# Nanobody mutations against shikimate kinase

The target was shikimate kinase from an unclassified Acidobacteriota bacterium.

Target sequence: MEQSRIYLIGFMGAGKTTVGRRLAKKLGWKFIDLDREIERREGRRIAKIFRDEGEPYFRSLEQRCLRDIASSPRSVIALGGGTFIDPTNREVAEKSGLTVWLKVSFRTVADRVKIDGTRPKFGNEDQAEHLYQSREPYYALARLHVSTDTNSPESVANEIIGVIRKS

Starting nanobody, numbered sequentially along the chain: EVQLVESGGGLVQPGGSLRLSCAASGGTSSIGIMGWFRQAPGKEREFVAAIDLSTGATAYADSVKGRFTISADNSKNTAYLQMNSLKPEDTAVYYCAKTYNPYSTDWGQGTLVTVSS

Here is the predicted structure of the unmutated complex.
């Protein structure tokens, strides 16, 4: 098997963590959430990093952390929603593993946020939709595209495994 | 302020070809992604093709691979979508998109492509 790392890419609410855990379990691989790994290394929540140091500092941590974990064998890695936007991060991911865009419609994201019970204000829905639209072209650069709109996390994980095992 | 103007749409027979152009005005950056999305009546907008302006890397939806080719001319701030072997299911309004930084994307007004016998 040539692939020893799988990067899950997509907008918030695409199911990266849920699908990632299921996929890692099925493969017997470890699951890494990049944002959680950054927090572990910094000893701070990402929100506090942003407040204390700003976004450019966070992005530098993200880039370094991604570079380090790109050598971790047999890993499913969930990237943050902004990680794949940076061309340096994209290159690292593409050279070290299979990049998978978990596609989700904005409608589905909005519905999941409402059901979650933790809701952004609807005045922020326009901002969220704008961010969604601005990021979609970057995510589309991933090698594999898998829809999560109507599929269970289990079904999505099985689809990804099917693609990997056929190559 | 950046404006995107699509052109090249029209009516074509199945098996035919069209070349779409997307000209960006008001910006000079060669950084980011230019891409094409399409929306058929009653369907959600779907990804078609994208090109990373700085590296030249391209991506295509499975439904168009081998038939469509995206390219860019940074000196003209223009992206092109060559569409060959067109099928009736390619009928849609085609929208150009261009990013200028990780958080900002502009969209064109769309150009209609109709593939009909």
């Amino acid at each position: 098997m040539e692939q020893s790392r799988i990067y899950l890419i997509g907008f918030m609410g695409a199911g990266k963590t849920t699908v990632g855990r299921r996929l890692a379990k099925k493969l017997g691989w470890k699951f890494i959430d990049l944002d959680r790994e950054i927090e572990r290394r910094e000893g701070r929540r990402i929100a506090k990093i942003f407040r204390d140091e700003g976004e450019p500092y966070f992005r530098s941590l993200e880039q370094r952390c991604l570079r380090d974990i790109a050598s971790s064998p047999r890993s499913v890695i969930a990237l943050g929603g902004g990680t794949f936007i940076d061309p340096t991060n994209r290159e690292v991911a593409e050279k070290s593993g299979l990049t998978v865009w978990l596609k989700v419609s904005f409608r589905t994201v909005a519905d999941r946020v409402k059901i979650d019970g933790t809701r952004p204000k609807f005045g922020n829905e326009d901002q969220a939709e704008h961010l969604y639209q601005s990021r979609e072209p970057y995510y589309a650069l991933a090698r594999l595209h898998v829809s999560t709109d109507t599929n269970s996390p289990e079904s999505v994980a099985n689809e990804i495994i099917g693609v990997i095992r056929k190559s | 302020e950046v404006q995107l103007v699509e052109s090249g749409g029209g009516l074509v027979q199945p098996g035919g070809s069209l070349r779409l152009s997307c000209a960006a005005s008001g910006g000079t950056s060669s950084i980011g992604i230019m891409g094409w999305f399409r929306q058929a009546p009653g369907k959600e907008r779907e990804f078609v093709a994208a090109i990373d302006l700085s590296t030249g890397a391209t991506a295509y939806a499975d439904s168009v691979k081998g038939r469509f080719t995206i390219s860019a001319d940074n000196s003209k701030n223009t992206a092109y979508l060559q569409m060959n072997s067109l099928k009736p299911e390619d009928t849609a309004v085609y929208y150009c998109a261009k990013t200028y930084n990780p958080y900002s994307t502009d969209w064109g007004q769309g150009t209609l492509v109709t593939v009909s016998s």

All structures and effects on binding described here were predicted by computation, and none was measured.

## Design 1: S104G

Binder S104, in CDR3, only grazed target S134. Replacing it with glycine was predicted to be deleterious, and the variant could not be placed on the target with confidence. So faint a contact hardly explained this, though glycine may have loosened the loop. The starting sequence remained the baseline.

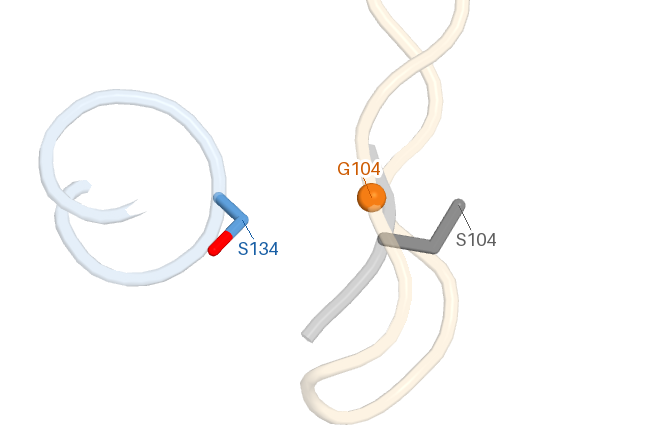
S104G near target S134, with the old side chain gray, the new one orange and target residues blue. In every panel, a dashed line is a polar contact in that particular model; the text goes by what most predictions agree on, which may be fewer bonds.

## Design 2: I33V

In CDR1, binder I33 rested against a largely hydrophobic patch formed by target P137, Y138 and L141. Shortening it to valine was predicted to be neutral, and the mutation was not kept. V33 reached the same residues and binder D52 gained contact with L141, so isoleucine's extra carbon seemed dispensable.

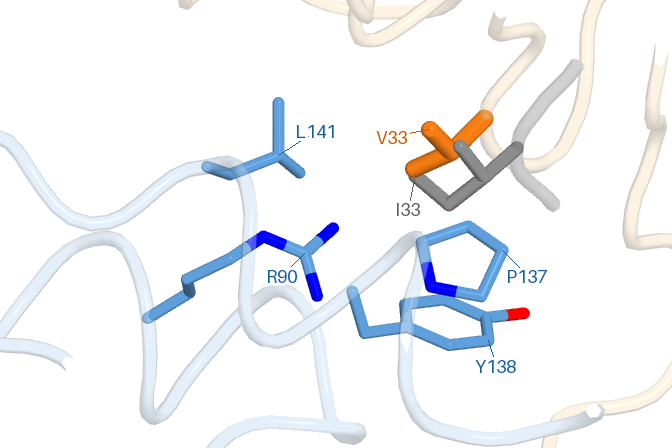
I33V with target R90, P137, Y138 and L141.

## Design 3: Y103F

Binder Y103, in CDR3, hydrogen-bonded to target E55 and lay against L131. Phenylalanine, which lacks the hydroxyl, ranked level with the baseline and was not adopted. F103 kept the L131 contact and traded the E55 bond for a backbone hydrogen bond with target H130. The bond to E55 was apparently replaceable.

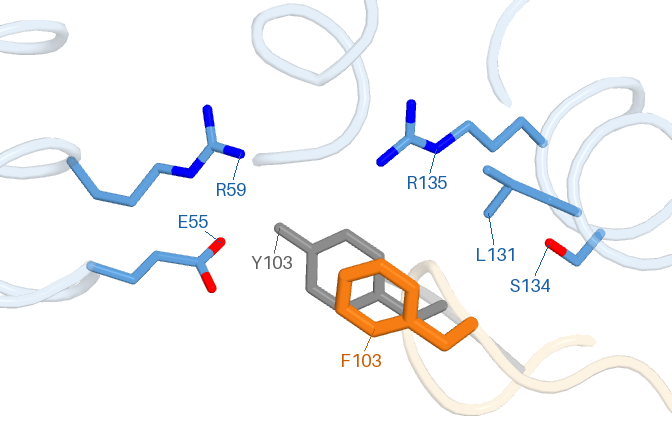
Y103F with target E55, L131, S134 and R135.

## Design 4: I33W

Binder I33, on the target's P137, Y138 and L141 patch, was enlarged to tryptophan. This was predicted to stabilize the complex, and I33W entered the baseline.

W33 gave up L141 but covered target S134, P137 and Y138 and hydrogen-bonded to the S134 backbone. The indole probably suited this helical surface by offering both a broad nonpolar face and an NH donor. Elsewhere, binder F47 gained contact with target E136 and P137, binder F37 left E136, and binder N101 lost its backbone hydrogen bond with Y138.

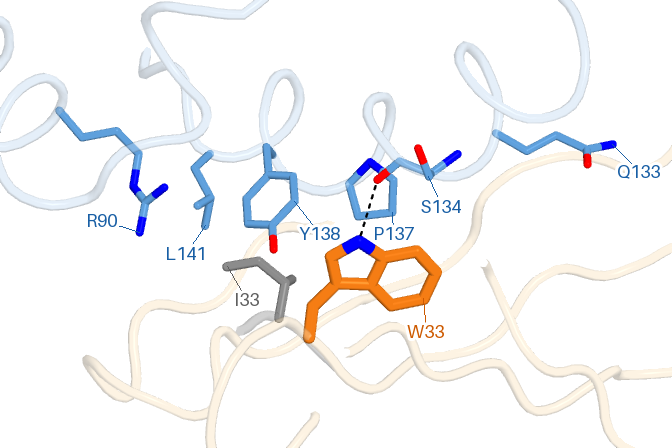
I33W with target S134, P137, Y138 and L141.

## Design 5: S104G

Binder S104, still at the margin of target S134, was changed to glycine again, now alongside W33. The design ranked about the same as the baseline and was set aside. G104 just brushed target H130. The contrast with design 1 suggested that W33 made the pose less sensitive to changes in this loop.

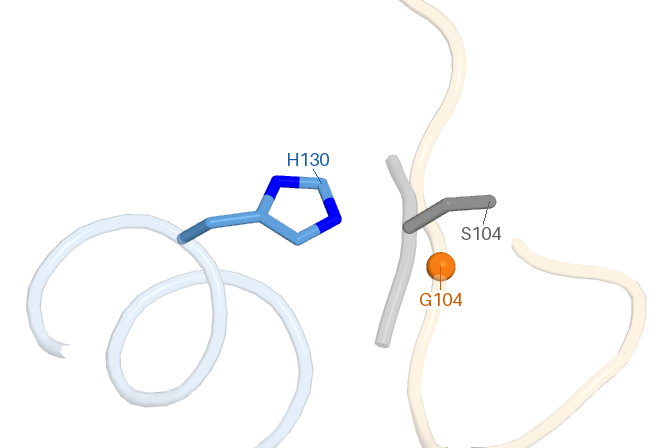
S104G near target H130.

## Design 6: G32L

Binder G32, in CDR1, made only glancing contact with target Y138. With leucine there, the design ranked far lower, had no reliable binding pose and was discarded. There may have been no room for a side chain, or the loop may have needed a backbone shape that glycine adopts more easily.

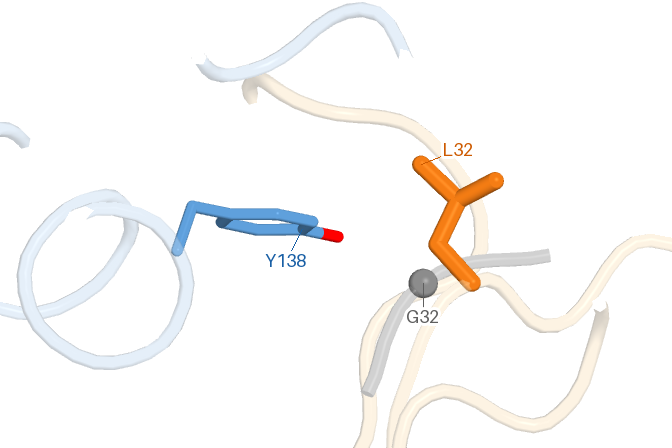
G32L near target Y138.

## Design 7: Y103D

Aspartate replaced binder Y103, removing the ring that met target L131 and the hydroxyl bonded to E55. The mutation was predicted to be beneficial and joined the baseline.

D103 scarcely reached L131, so its direct contacts did not explain the gain. A negative charge may have suited the nearby target R135 and K121, something neither tyrosine nor phenylalanine could offer.

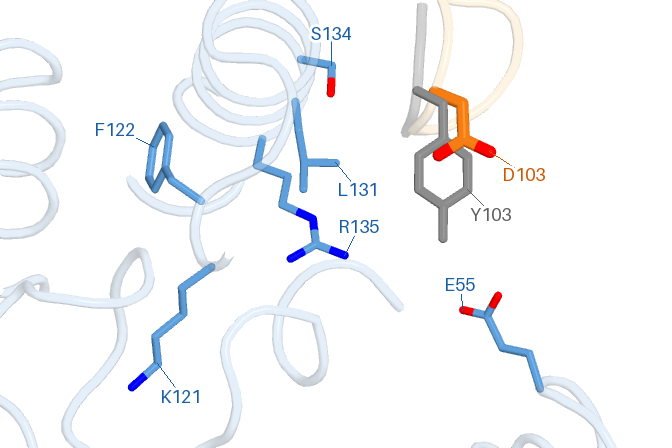
Y103D with target E55, K121, L131 and R135.

## Design 8: W33A

Binder W33 covered target S134, P137 and Y138 and bonded to the S134 backbone. Cutting it back to alanine was predicted to destabilize the complex severely, so W33 stayed. No dependable pose emerged, probably because a methyl group could replace neither the ring's surface nor its hydrogen bond.

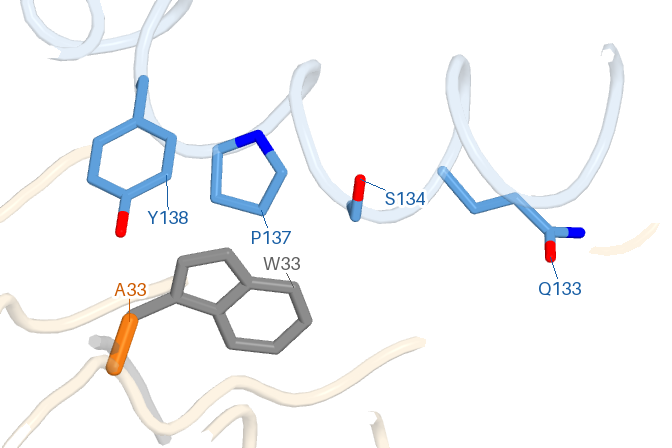
W33A laid onto the baseline pose, with target S134, P137 and Y138.

## Design 9: W33R

Arginine, also a large hydrogen-bond donor, took the place of binder W33 against target S134, P137 and Y138. It was predicted to be strongly deleterious and was dropped. The pose again became uncertain. A flexible, charged chain was probably a poor match for this mostly nonpolar patch, especially with the positive target R90 nearby.

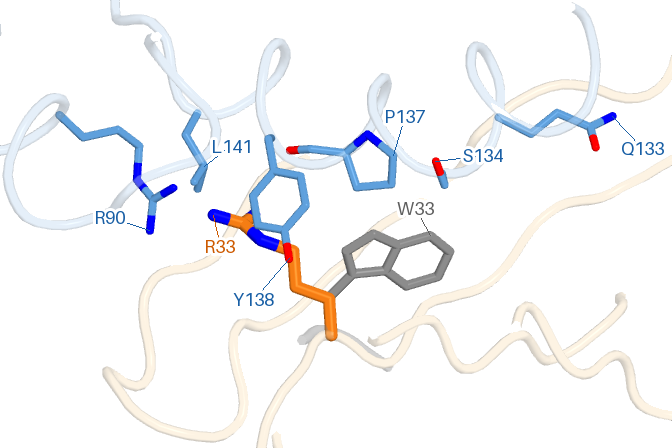
W33R laid onto the baseline pose, with target R90, S134, P137 and Y138.

## Design 10: W33Y

Tyrosine put a different aromatic ring where binder W33 had spanned target S134, P137 and Y138. This design ranked well below the baseline by a wide margin, and tryptophan was retained. Y33 still lay against P137 and Y138 but lost both the packing and the hydrogen bond at S134. Aromatic character alone seemed insufficient without the indole's shape and donor position.

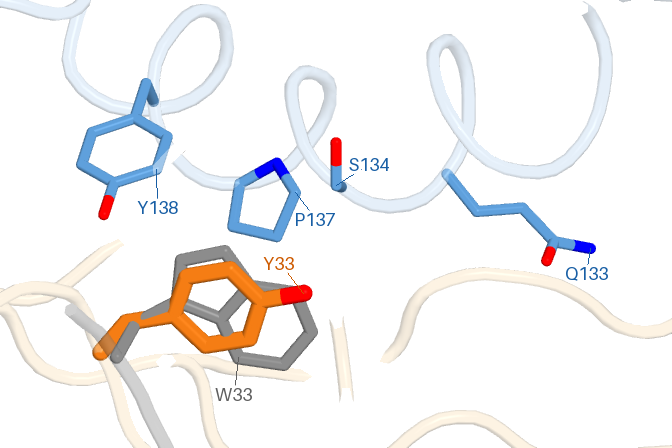
W33Y with target S134, P137 and Y138.

## Design 11: D52N

Binder D52, in CDR2, formed a salt bridge with target R90. Asparagine, similar in size but uncharged, was predicted to destabilize the complex greatly and was rejected. The variant had no trustworthy pose, which suggested that the charge pairing with R90 helped hold the nanobody in place.

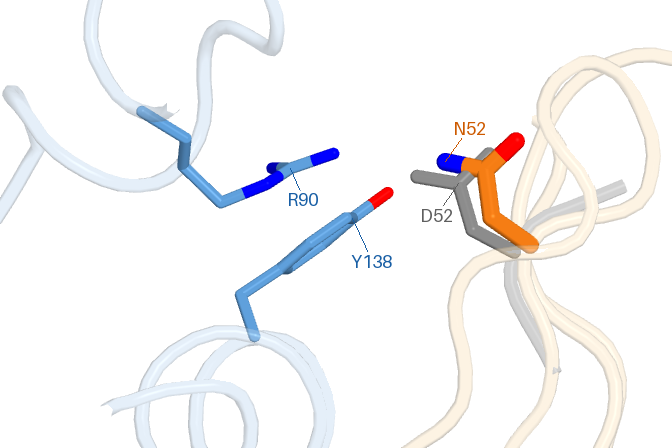
D52N laid onto the baseline pose, with target R90 and Y138.

## Design 12: D52E

Binder D52, the partner of target R90, was next lengthened to glutamate. The design ranked higher and became the baseline. E52 made the same salt bridge, so no new pairing accounted for the gain. The extra methylene may have let the carboxylate meet R90 with better geometry.

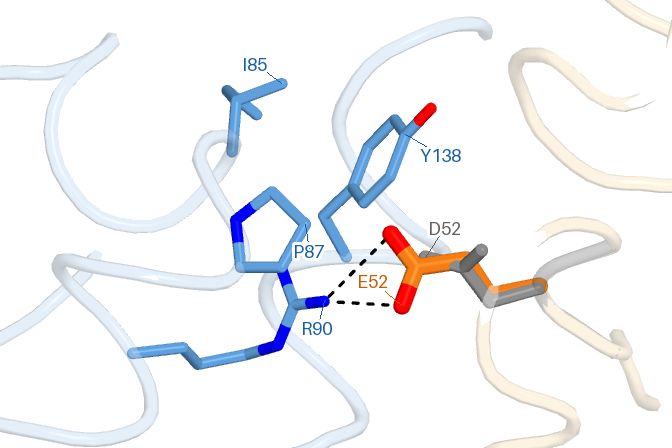
D52E with target I85, P87, R90 and Y138.

## Design 13: T99P

Binder T99, in CDR3, by now lightly touched target S134 and Y138. Proline was predicted to be deleterious here, and the baseline stood. P99 had no persistent target contact, and a salt bridge that binder D103 made with target R135 in the baseline disappeared. Proline's constrained backbone may have shifted the rest of the loop.

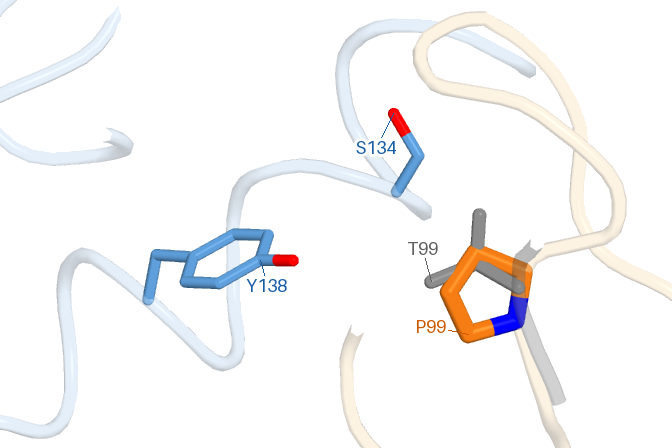
T99P with target S134 and Y138.

## Design 14: A57R

Binder A57, in CDR2, sat at the fringe of target L141. The predicted effect of arginine was neutral, and it was not carried forward. R57 formed a salt bridge with target E94 but came close to the like charge of target R90, while binder E44 lost a salt bridge with target R107. These electrostatic gains and losses may have cancelled.

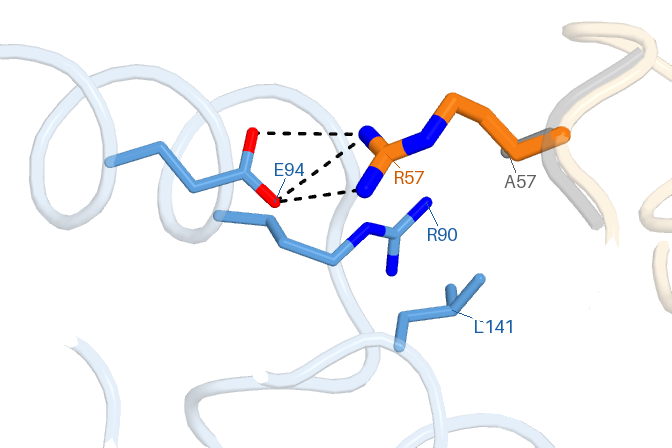
A57R with target R90, E94 and L141.

## Design 15: T105I

Binder T105, in CDR3, skimmed target Q133 and S134 in the current baseline. Isoleucine was predicted to stabilize the complex and was kept. I105 settled against Q133, although binder F37 lost contact with target P137. The larger, nonpolar side chain probably covered the hydrocarbon part of the glutamine better than threonine had.

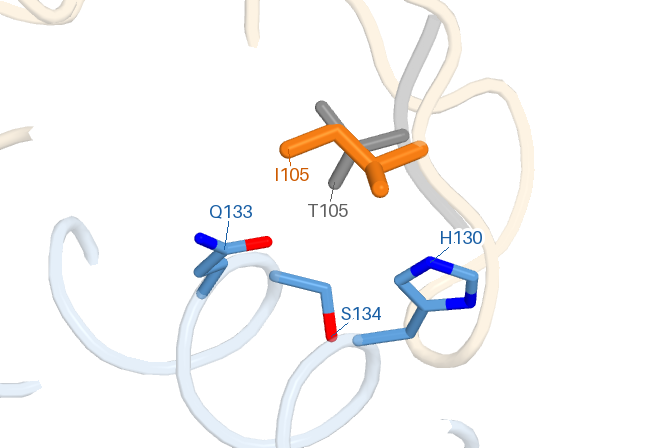
T105I with target H130, Q133 and S134.

## Design 16: A50G

The methyl of binder A50, in CDR2, nestled against target P137. Removing it gave a design that ranked lower, so alanine stayed. G50 made no lasting contact with the target, and binder T55 came away from target P87. The methyl probably filled a small space beside the proline ring.

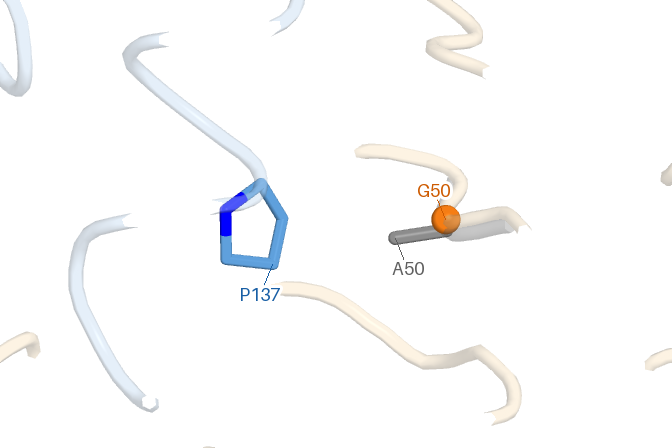
A50G with target P137.

## Design 17: A50W

Binder A50, against target P137, was then enlarged to tryptophan. The mutation was predicted to be highly deleterious and was not retained.

W50 contacted target P137, Y138 and L141 and hydrogen-bonded to the P137 backbone, and binder F37, P102 and D103 also gained contacts. However, binder W33 lost its packing and hydrogen bond at target S134, and binder T55 lost target P87. The new ring apparently displaced interactions worth more than those it added.

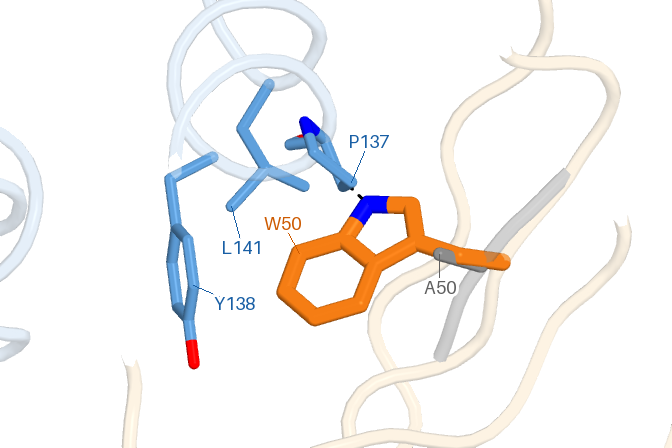
A50W with target P137, Y138 and L141.

## Design 18: I105L

Binder I105, resting on target Q133, was exchanged for its isomer leucine. The design ranked on a par with the baseline, which kept isoleucine. L105 touched target H130 as well as Q133, suggesting that a nonpolar side chain of this size mattered more than its branching.

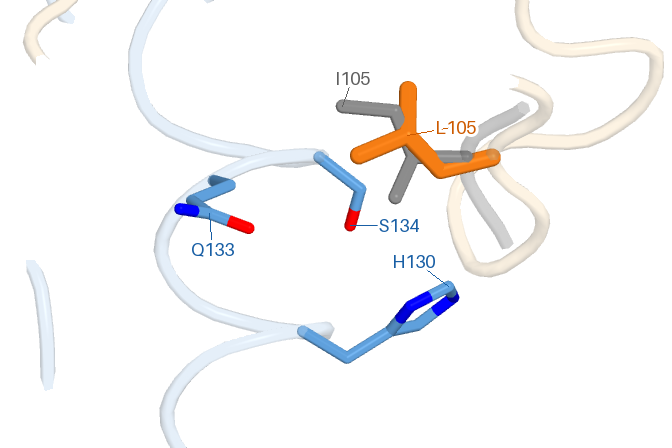
I105L with target H130, Q133 and S134.

## Final design

The best design carried I33W, D52E, Y103D and T105I. It ranked far higher than the starting nanobody, and its interface was predicted with confidence.

Final sequence: EVQLVESGGGLVQPGGSLRLSCAASGGTSSIGWMGWFRQAPGKEREFVAAIELSTGATAYADSVKGRFTISADNSKNTAYLQMNSLKPEDTAVYYCAKTYNPDSIDWGQGTLVTVSS

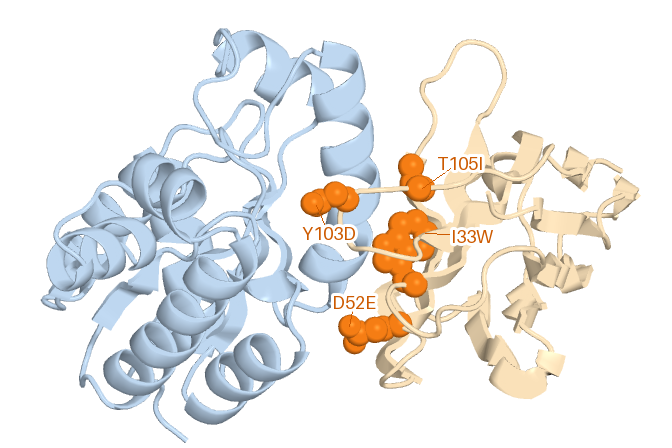
The final complex, with the target pale blue, the binder pale orange and side chains that differ from the start as orange spheres.

## What the predictions favored

The interface centered on the target's helical surface from L131 to L141, together with R90. The predictions favored tryptophan at binder position 33, covering target S134, P137 and Y138 and bonding to the S134 backbone. They also favored an acid at binder position 52 to pair with target R90, preferably glutamate, which touched Y138 as well in the final model.

Binder position 50 did best with alanine's small methyl against target P137, and position 105 with isoleucine or leucine against target Q133. At binder position 103, aspartate was preferred to an aromatic ring and ended up paired with target R135, despite the like charge of target E55 nearby. In the final model, binder framework residues added contacts that were never tested by mutation, including F47 against target E136, P137 and A140, and salt bridges from E44 to target R107 and from D62 to target K103.

On the binder, the predictions argued against replacing W33, removing the charge at position 52, and placing leucine at 32, proline at 99, or glycine or tryptophan at 50. New contacts brought no predicted benefit when they came at the cost of established ones, most clearly those between binder W33 and target S134.